User: My target is serine/arginine-rich splicing factor 6-like isoform X1 from Branchiostoma floridae, possibly a single domain of it.

Target sequence: MCGILLFLRKRYGPPARTNYRLIVEKLSSRCSWQDLKDYVRQAGEVTFADVHKQNRNEGIVDFATYRDMENARRKLDGTEIYGRKIKLVKS

Starting minibinder, 66 residues: PPPYYPPYKDNESFYRSIFRDAVRYLRKQQKKVSAKEIIKVFDEIAKYYQFNNPDLIEKIKQEYLQ

A model of the two together, with the target as the first chain:
């Protein structure tokens, strides 16, 4: 973490992370973290999203509540982003 | 410590506060800070905090390009 992000983190705190997390598999490489966050918001309140970090074609989404996470898993598993069928797996 | 980043936060006052403090930090570290360097740092901050209001970010960037 560079010095400016560390400074800001001390002053403003980190981004909101929760334990209500889904791993998104088979994610199109065209899908940005903003696209993923916007797509998944239809099923629940998203607090964090990131994509293509440890594994290409994977993402992580954190939800505000357990209910939001489960709703997303039930409604969005097997649906398409950029024409590719995604798989939602509990972390 | 538990995270306290607000979960709904594409609001203007929060963006402006973080970006302002970032520029102040850069200017204390460097004698001259170019507009391009400021813009690059804004993009890094927006990614880290997951700012999701691109029109607002661009508006603020333009104020620093003047």
């Amino acid at each position: 973490m560079c010095g400016i992000l560390l400074f800001l983190r001390k002053r403003y705190g980190p981004p909101a992370r929760t334990n209500y997390r889904l791993i998104v598999e088979k994610l199109s490489s065209r899908c940005s973290w903003q696209d993923l966050k916007d797509y998944v918001r239809q099923a629940g309140e998203v607090t964090f999203a990131d994509v293509h970090k440890q594994n290409r074609n994977e993402g992580i989404v954190d939800f505000a509540t357990y209910r939001d996470m489960e709703n997303a898993r039930r409604k969005l598993d097997g649906t398409e982003i950029y024409g590719r069928k995604i798989k939602l797996v509990k972390s | 410590p538990p995270p306290y980043y607000p979960p709904y936060k594409d609001n203007e006052s929060f963006y402006r506060s973080i970006f302002r403090d970032a520029v102040r930090y850069l200017r204390k570290q460097q004698k001259k800070v170019s507009a391009k360097e400021i813009i690059k740092v804004f993009d890094e901050i927006a990614k880290y905090y997951q700012f999701n209001n691109p029109d607002l970010i661009e508006k603020i960037k333009q104020e620093y390009l003047q």

How does the binder sit?

Expert: Its first helix lies against the target's Ile4, Phe7, Leu8 and Tyr12, with binder Asp21 forming a salt bridge to target Arg11. In the second helix, Tyr48 and Tyr49 meet target Pro15, and in the following loop Gln50 reaches target Trp33, Phe48 and Ala49. All structures and outcomes here come from comparing computed models, not from measurement.

User: How does Asn52→Asp in the binder look for binding?

Expert: Promising: predicted binding improves. The loop asparagine only grazes target Arg41, whereas aspartate forms salt bridges with both Lys37 and Arg41 on that target helix. A negative charge of nearly unchanged size apparently suits this basic patch. The variant becomes the incumbent, the design on which further replacements are made.

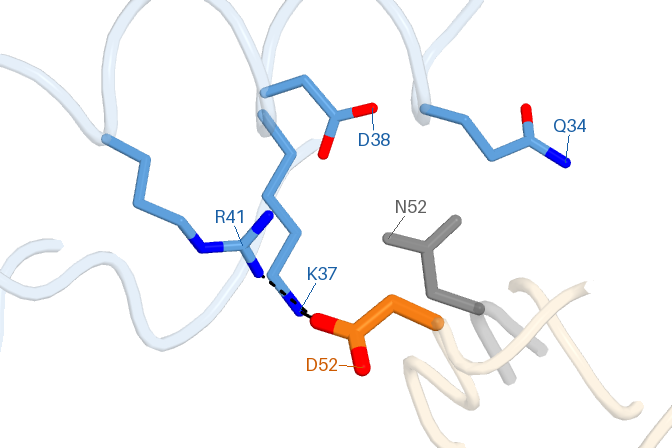
Asn52→Asp near target Lys37 and Arg41, with the old side chain gray, the new one orange and target residues blue. Throughout, dashed lines are the polar contacts of just the one model drawn; the text follows the consensus of the predictions, so the two can differ.

User: True or false: Tyr4→Trp, Ala46→Ile, Gln50→Tyr and Asp52→Gln together would cost some binding.

Expert: True, much of the predicted binding is lost. The variant cannot be placed reliably, so its contacts are unknown. Giving up Asp52's charge and Gln50's hydrogen bonds to target Lys37 and Ala49 may hurt, though added bulk at binder positions 4 and 46 could too. The incumbent stays.

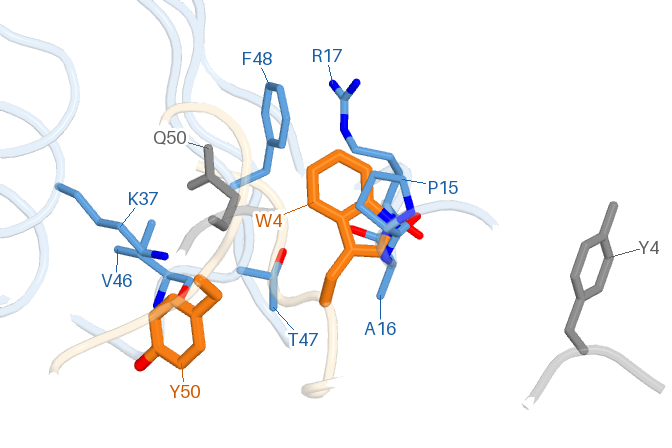
Gln50→Tyr and Tyr4→Trp laid onto the earlier pose, near target Pro15, Lys37 and Phe48.

User: Do Pro1→Gln, Lys9→Arg and Lys47→His make this a weaker binder?

Expert: No, a stronger one in the prediction, and all three carry forward. Positions 1 and 9 have no lasting target contact before or after. His47 rests on target Trp33 as lysine does, but trades a salt bridge with target Asp50 for a hydrogen bond. A mostly neutral ring may suit a site near target Lys53, although its contribution is not isolated.

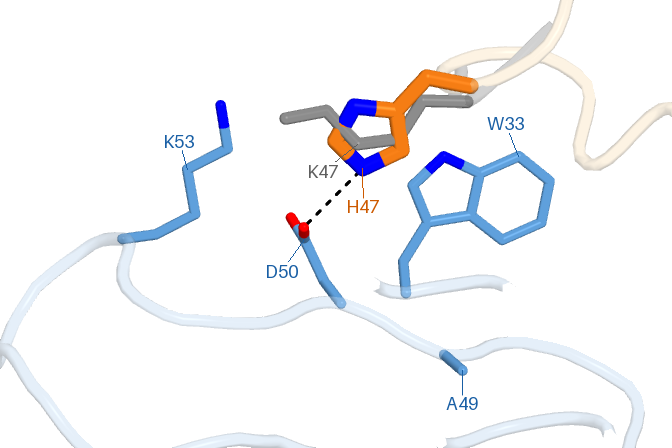
Lys47→His beside target Trp33, Asp50 and Lys53.

User: Would it bind better or worse after Ser17→Arg and Tyr25→Glu?

Expert: Better, as modelled, so both first-helix replacements join the incumbent. Arg17 stays against target Tyr12 but loses a backbone hydrogen bond to it. Glu25 keeps target Ile4 and Phe7 while letting go of Gly3. Binder Ala22 moves from target Ile4 to Leu8, and binder Tyr48 picks up target Pro14. These exchanges do not clearly explain the gain.

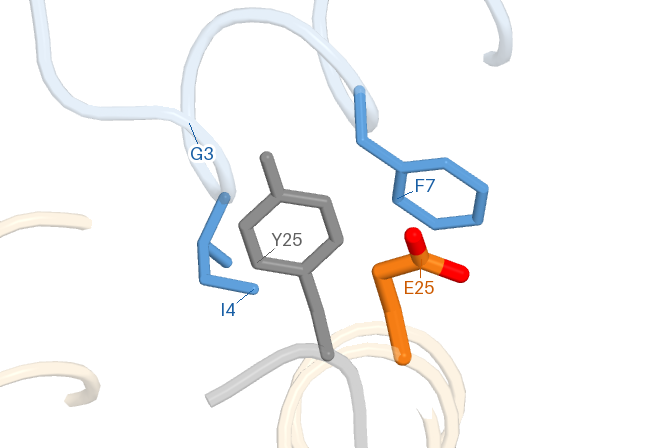
Tyr25→Glu beside target Gly3, Ile4 and Phe7.

User: Assess whether the Gln29→Lys variant is likely to gain or lose affinity.

Expert: Likely neither; predicted affinity holds. Glutamine brushes target Ile4 and lysine brushes target Gly3, suggesting that this first-helix position is peripheral. The replacement is not kept.

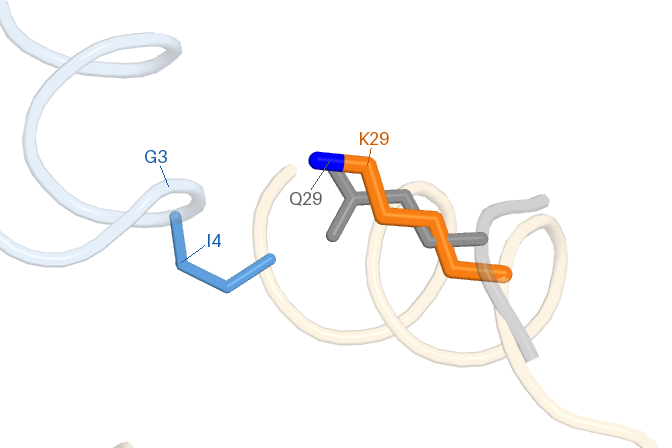
Gln29→Lys near target Gly3 and Ile4.

User: Is Glu58→Asp likely to strengthen binding?

Expert: No, it is predicted to be neutral. Neither acid engages the target from this spot on the third helix. Binder Tyr48 loses touch with target Pro14 at no apparent cost, and the incumbent stands.

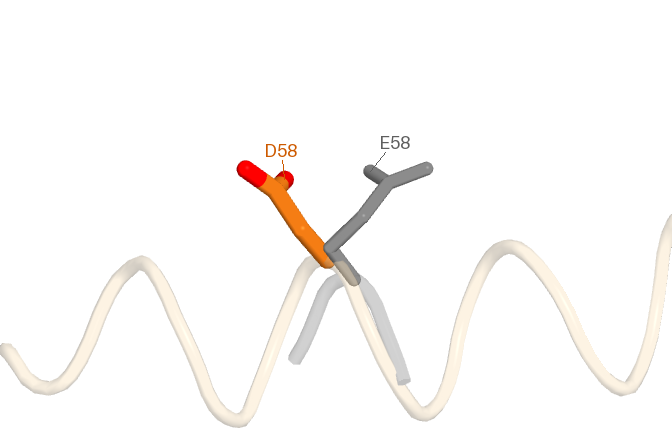
Glu58→Asp, with no target residue close enough to draw.

User: How do Arg17→Glu, Ala46→Ser, His47→Gln and Asp52→Gly look for binding?

Expert: Poor; predicted binding deteriorates sharply, and none is kept. Glu17 still meets target Tyr12, Ser46 still skims target Trp33, and Gln47 preserves histidine's contacts. Gly52, however, gives up the salt bridges to target Lys37 and Arg41 and may loosen the loop. That is a plausible cause, though the four replacements cannot be separated.

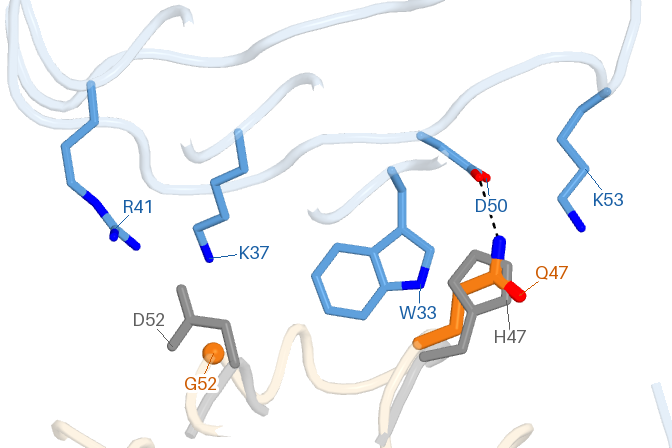
His47→Gln and Asp52→Gly near target Trp33, Lys37, Arg41 and Asp50.

User: True or false: Asp21→Asn, Leu26→Ala, Tyr49→Ser and Gln50→Leu would cost some binding.

Expert: True, the predicted loss is large, and no dependable pose emerges. In the incumbent, which stays, Asp21 pairs with target Arg11 and Leu26 touches target Ile4. Binder Tyr49 hydrogen-bonds to the target backbone at Leu8 and Gly13, as Gln50 does at Ala49. Disturbing all these anchors together probably leaves too little to position the binder.

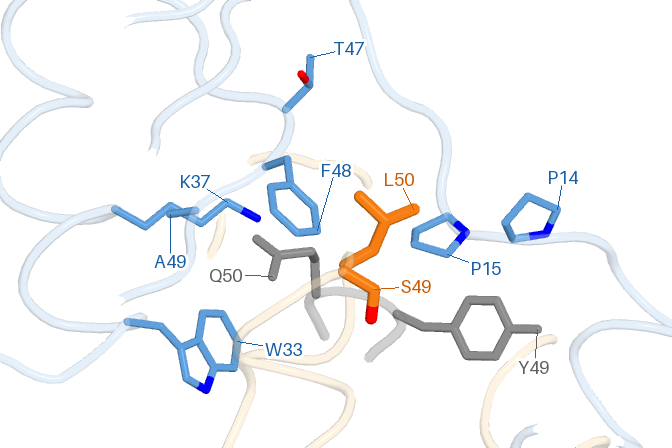
Gln50→Leu and Tyr49→Ser laid onto the earlier pose, near target Pro15, Trp33 and Ala49.

User: Do Asp21→Glu, Tyr48→Glu, Gln50→Ile and Asp52→Trp make it a weaker binder?

Expert: Yes, far weaker by prediction, so the variant is dropped. Glu21 retains the bridge to target Arg11. Glu48 pairs with the target's Arg17 but leaves its Met1, Pro14 and Pro15, while Ile50 loses glutamine's hydrogen bonds. The pose shifts, and Trp52 makes new contacts with target Gln34, Asp38 and Val46 but no salt bridges. The new contacts seemingly cannot repay the losses.

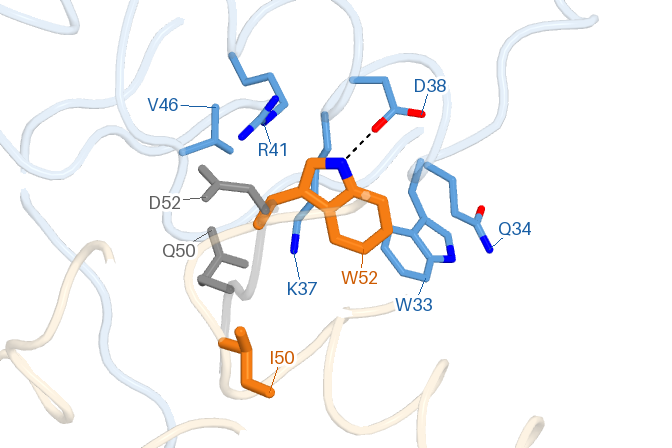
Asp52→Trp and Gln50→Ile near target Trp33, Lys37, Asp38 and Arg41, with the old binder laid onto the new pose.

User: Would it bind better or worse after Gln29→Lys and Val41→Leu?

Expert: Neither, predicted binding is similar. Lys29 remains at the fringe. On the second helix, the longer Leu41 settles against target Ile4, which valine hardly reaches, but the extra packing brings no evident benefit. Neither is adopted.

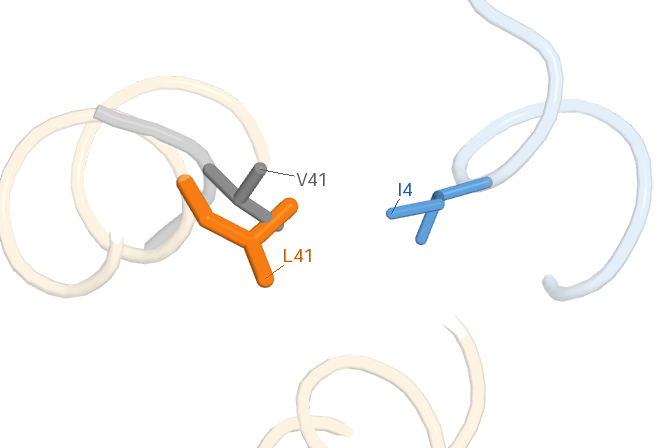
Val41→Leu beside target Ile4.

User: Assess whether a variant with Ser13→Lys, Gln29→Lys, Ile45→Val and Leu56→Ile is likely to gain or lose affinity.

Expert: It is expected to gain affinity, and all four enter the incumbent. Val45, on the second helix, touches target Leu8 as isoleucine does. Positions 13 and 56 stay off the interface, and Lys29 only skims it. Binder Ala22 and Tyr48 actually lose contact with target Leu8 and Met1, respectively, so the contacts leave this gain unexplained.

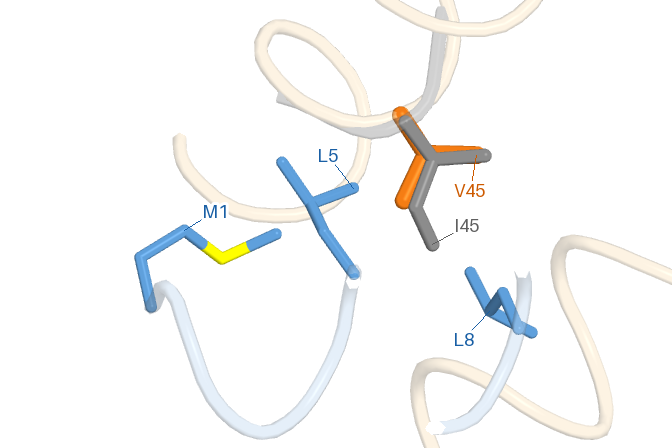
Ile45→Val near target Met1, Leu5 and Leu8.

User: Are Arg17→Ile and Gln50→Leu likely to strengthen binding?

Expert: No, they are predicted to weaken it greatly. Ile17 still lies against target Tyr12, and Leu50 against target Trp33 and Phe48. But leucine lacks glutamine's amide: the side-chain hydrogen bonds to target Lys37 and the Ala49 backbone vanish, and the binder shifts. This suggests that packing alone is insufficient here, though Ile17 may share the blame. The incumbent remains.

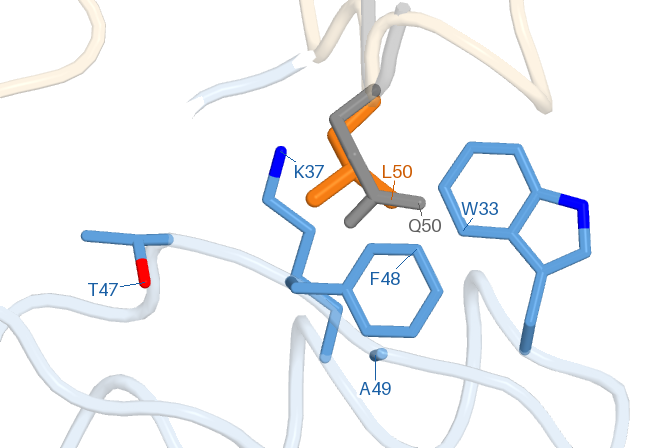
Gln50→Leu among target Trp33, Lys37, Phe48 and Ala49.

User: How do Arg9→Leu, Glu44→Arg and Asp52→Tyr look for binding?

Expert: Poor; computed binding falls steeply, and the variant is set aside. Leu9 removes a possible repulsion with target Arg41, and Arg44 keeps the contact with target Met1 despite its reversed charge. Tyr52 leans on target Lys37 and Arg41 without forming salt bridges. Losing the acid at 52 is again the leading suspect.

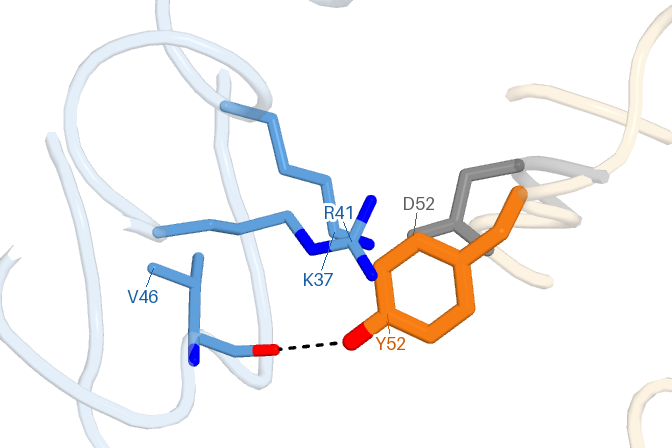
Asp52→Tyr beside target Lys37, Arg41 and Val46.

User: True or false: Gln1→Gly and His47→Lys would cost some binding.

Expert: True, a great deal in the prediction, so neither is kept. Position 1 has no steady contact either way. Lys47 stays on target Trp33 and regains the salt bridge to target Asp50, but brings positive charge close to target Lys53. Repulsion may outweigh the bridge, which fits the earlier gain with histidine, although position 1 changes in both comparisons.

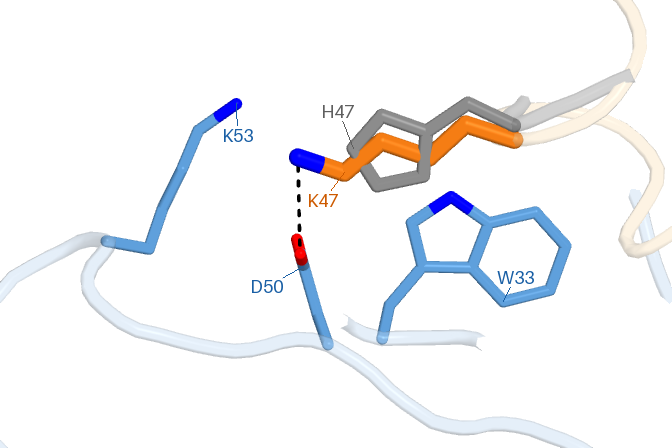
His47→Lys beside target Trp33, Asp50 and Lys53.

User: Does Leu26→Phe make this a weaker binder?

Expert: No, modelled binding is about unchanged. Both side chains meet target Ile4 from the first helix, so either hydrophobic shape seems acceptable. Elsewhere, binder Ala22 regains target Leu8, and binder Asp52 touches target Trp33 but nears the target's like-charged Asp38. Leucine stays.

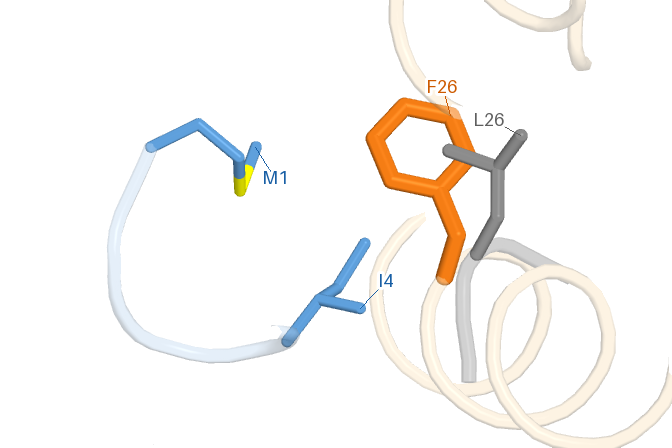
Leu26→Phe near target Met1 and Ile4.

User: Would it bind better or worse after Lys29→Arg?

Expert: Neither, binding is expected to be similar. Arginine hydrogen-bonds to the backbone of target Gly3, a residue lysine only grazes, while binder Leu26 loses target Ile4 and binder Ala22 gains target Leu8. These changes may cancel or simply matter little. The incumbent keeps lysine.

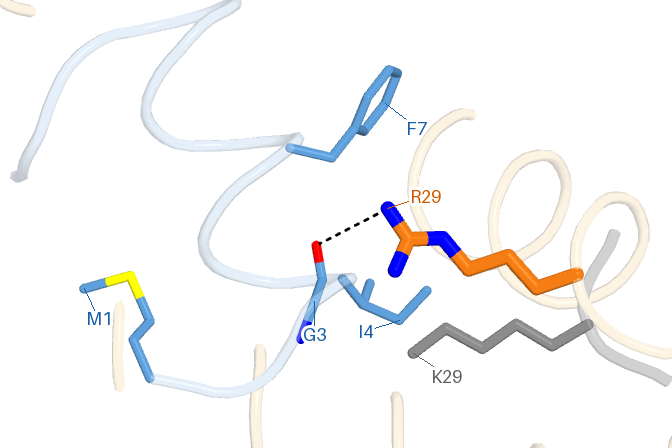
Lys29→Arg near target Gly3, Ile4 and Phe7.

User: Which design is best overall?

Expert: The incumbent, which is predicted to bind far better than the start, with a confidently modelled interface. It carries Pro1→Gln, Lys9→Arg, Ser13→Lys, Ser17→Arg, Tyr25→Glu, Gln29→Lys, Ile45→Val, Lys47→His, Asn52→Asp and Leu56→Ile.

Final sequence: QPPYYPPYRDNEKFYRRIFRDAVRELRKKQKKVSAKEIIKVFDEVAHYYQFDNPDIIEKIKQEYLQ

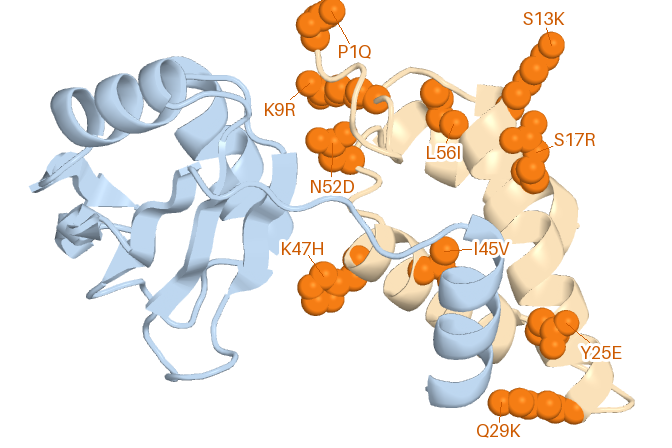
The whole final complex, with the target pale blue, the binder pale orange and side chains that differ from the start as orange spheres.

User: What does this target want from a binder?

Expert: The predictions most clearly favor aspartate at binder position 52, facing target Lys37 and Arg41; it is the only gain traced to a single replacement. Combined replacements also point to a hydrogen-bonding glutamine at 50 and to histidine over lysine at 47, both against target Trp33.

The favored designs keep hydrophobic side chains at binder positions 18, 26 and 45 against target Ile4 and Leu8, an acid at 21 for target Arg11 and Tyr12, and tyrosines at 48 and 49 by target Pro15, though their individual importance is not established. Changes at 29 and 58 alone make little predicted difference.

The predictions argue against removing the charge at 52, placing lysine beside target Lys53, or trading the loop's polar contacts for hydrophobic bulk.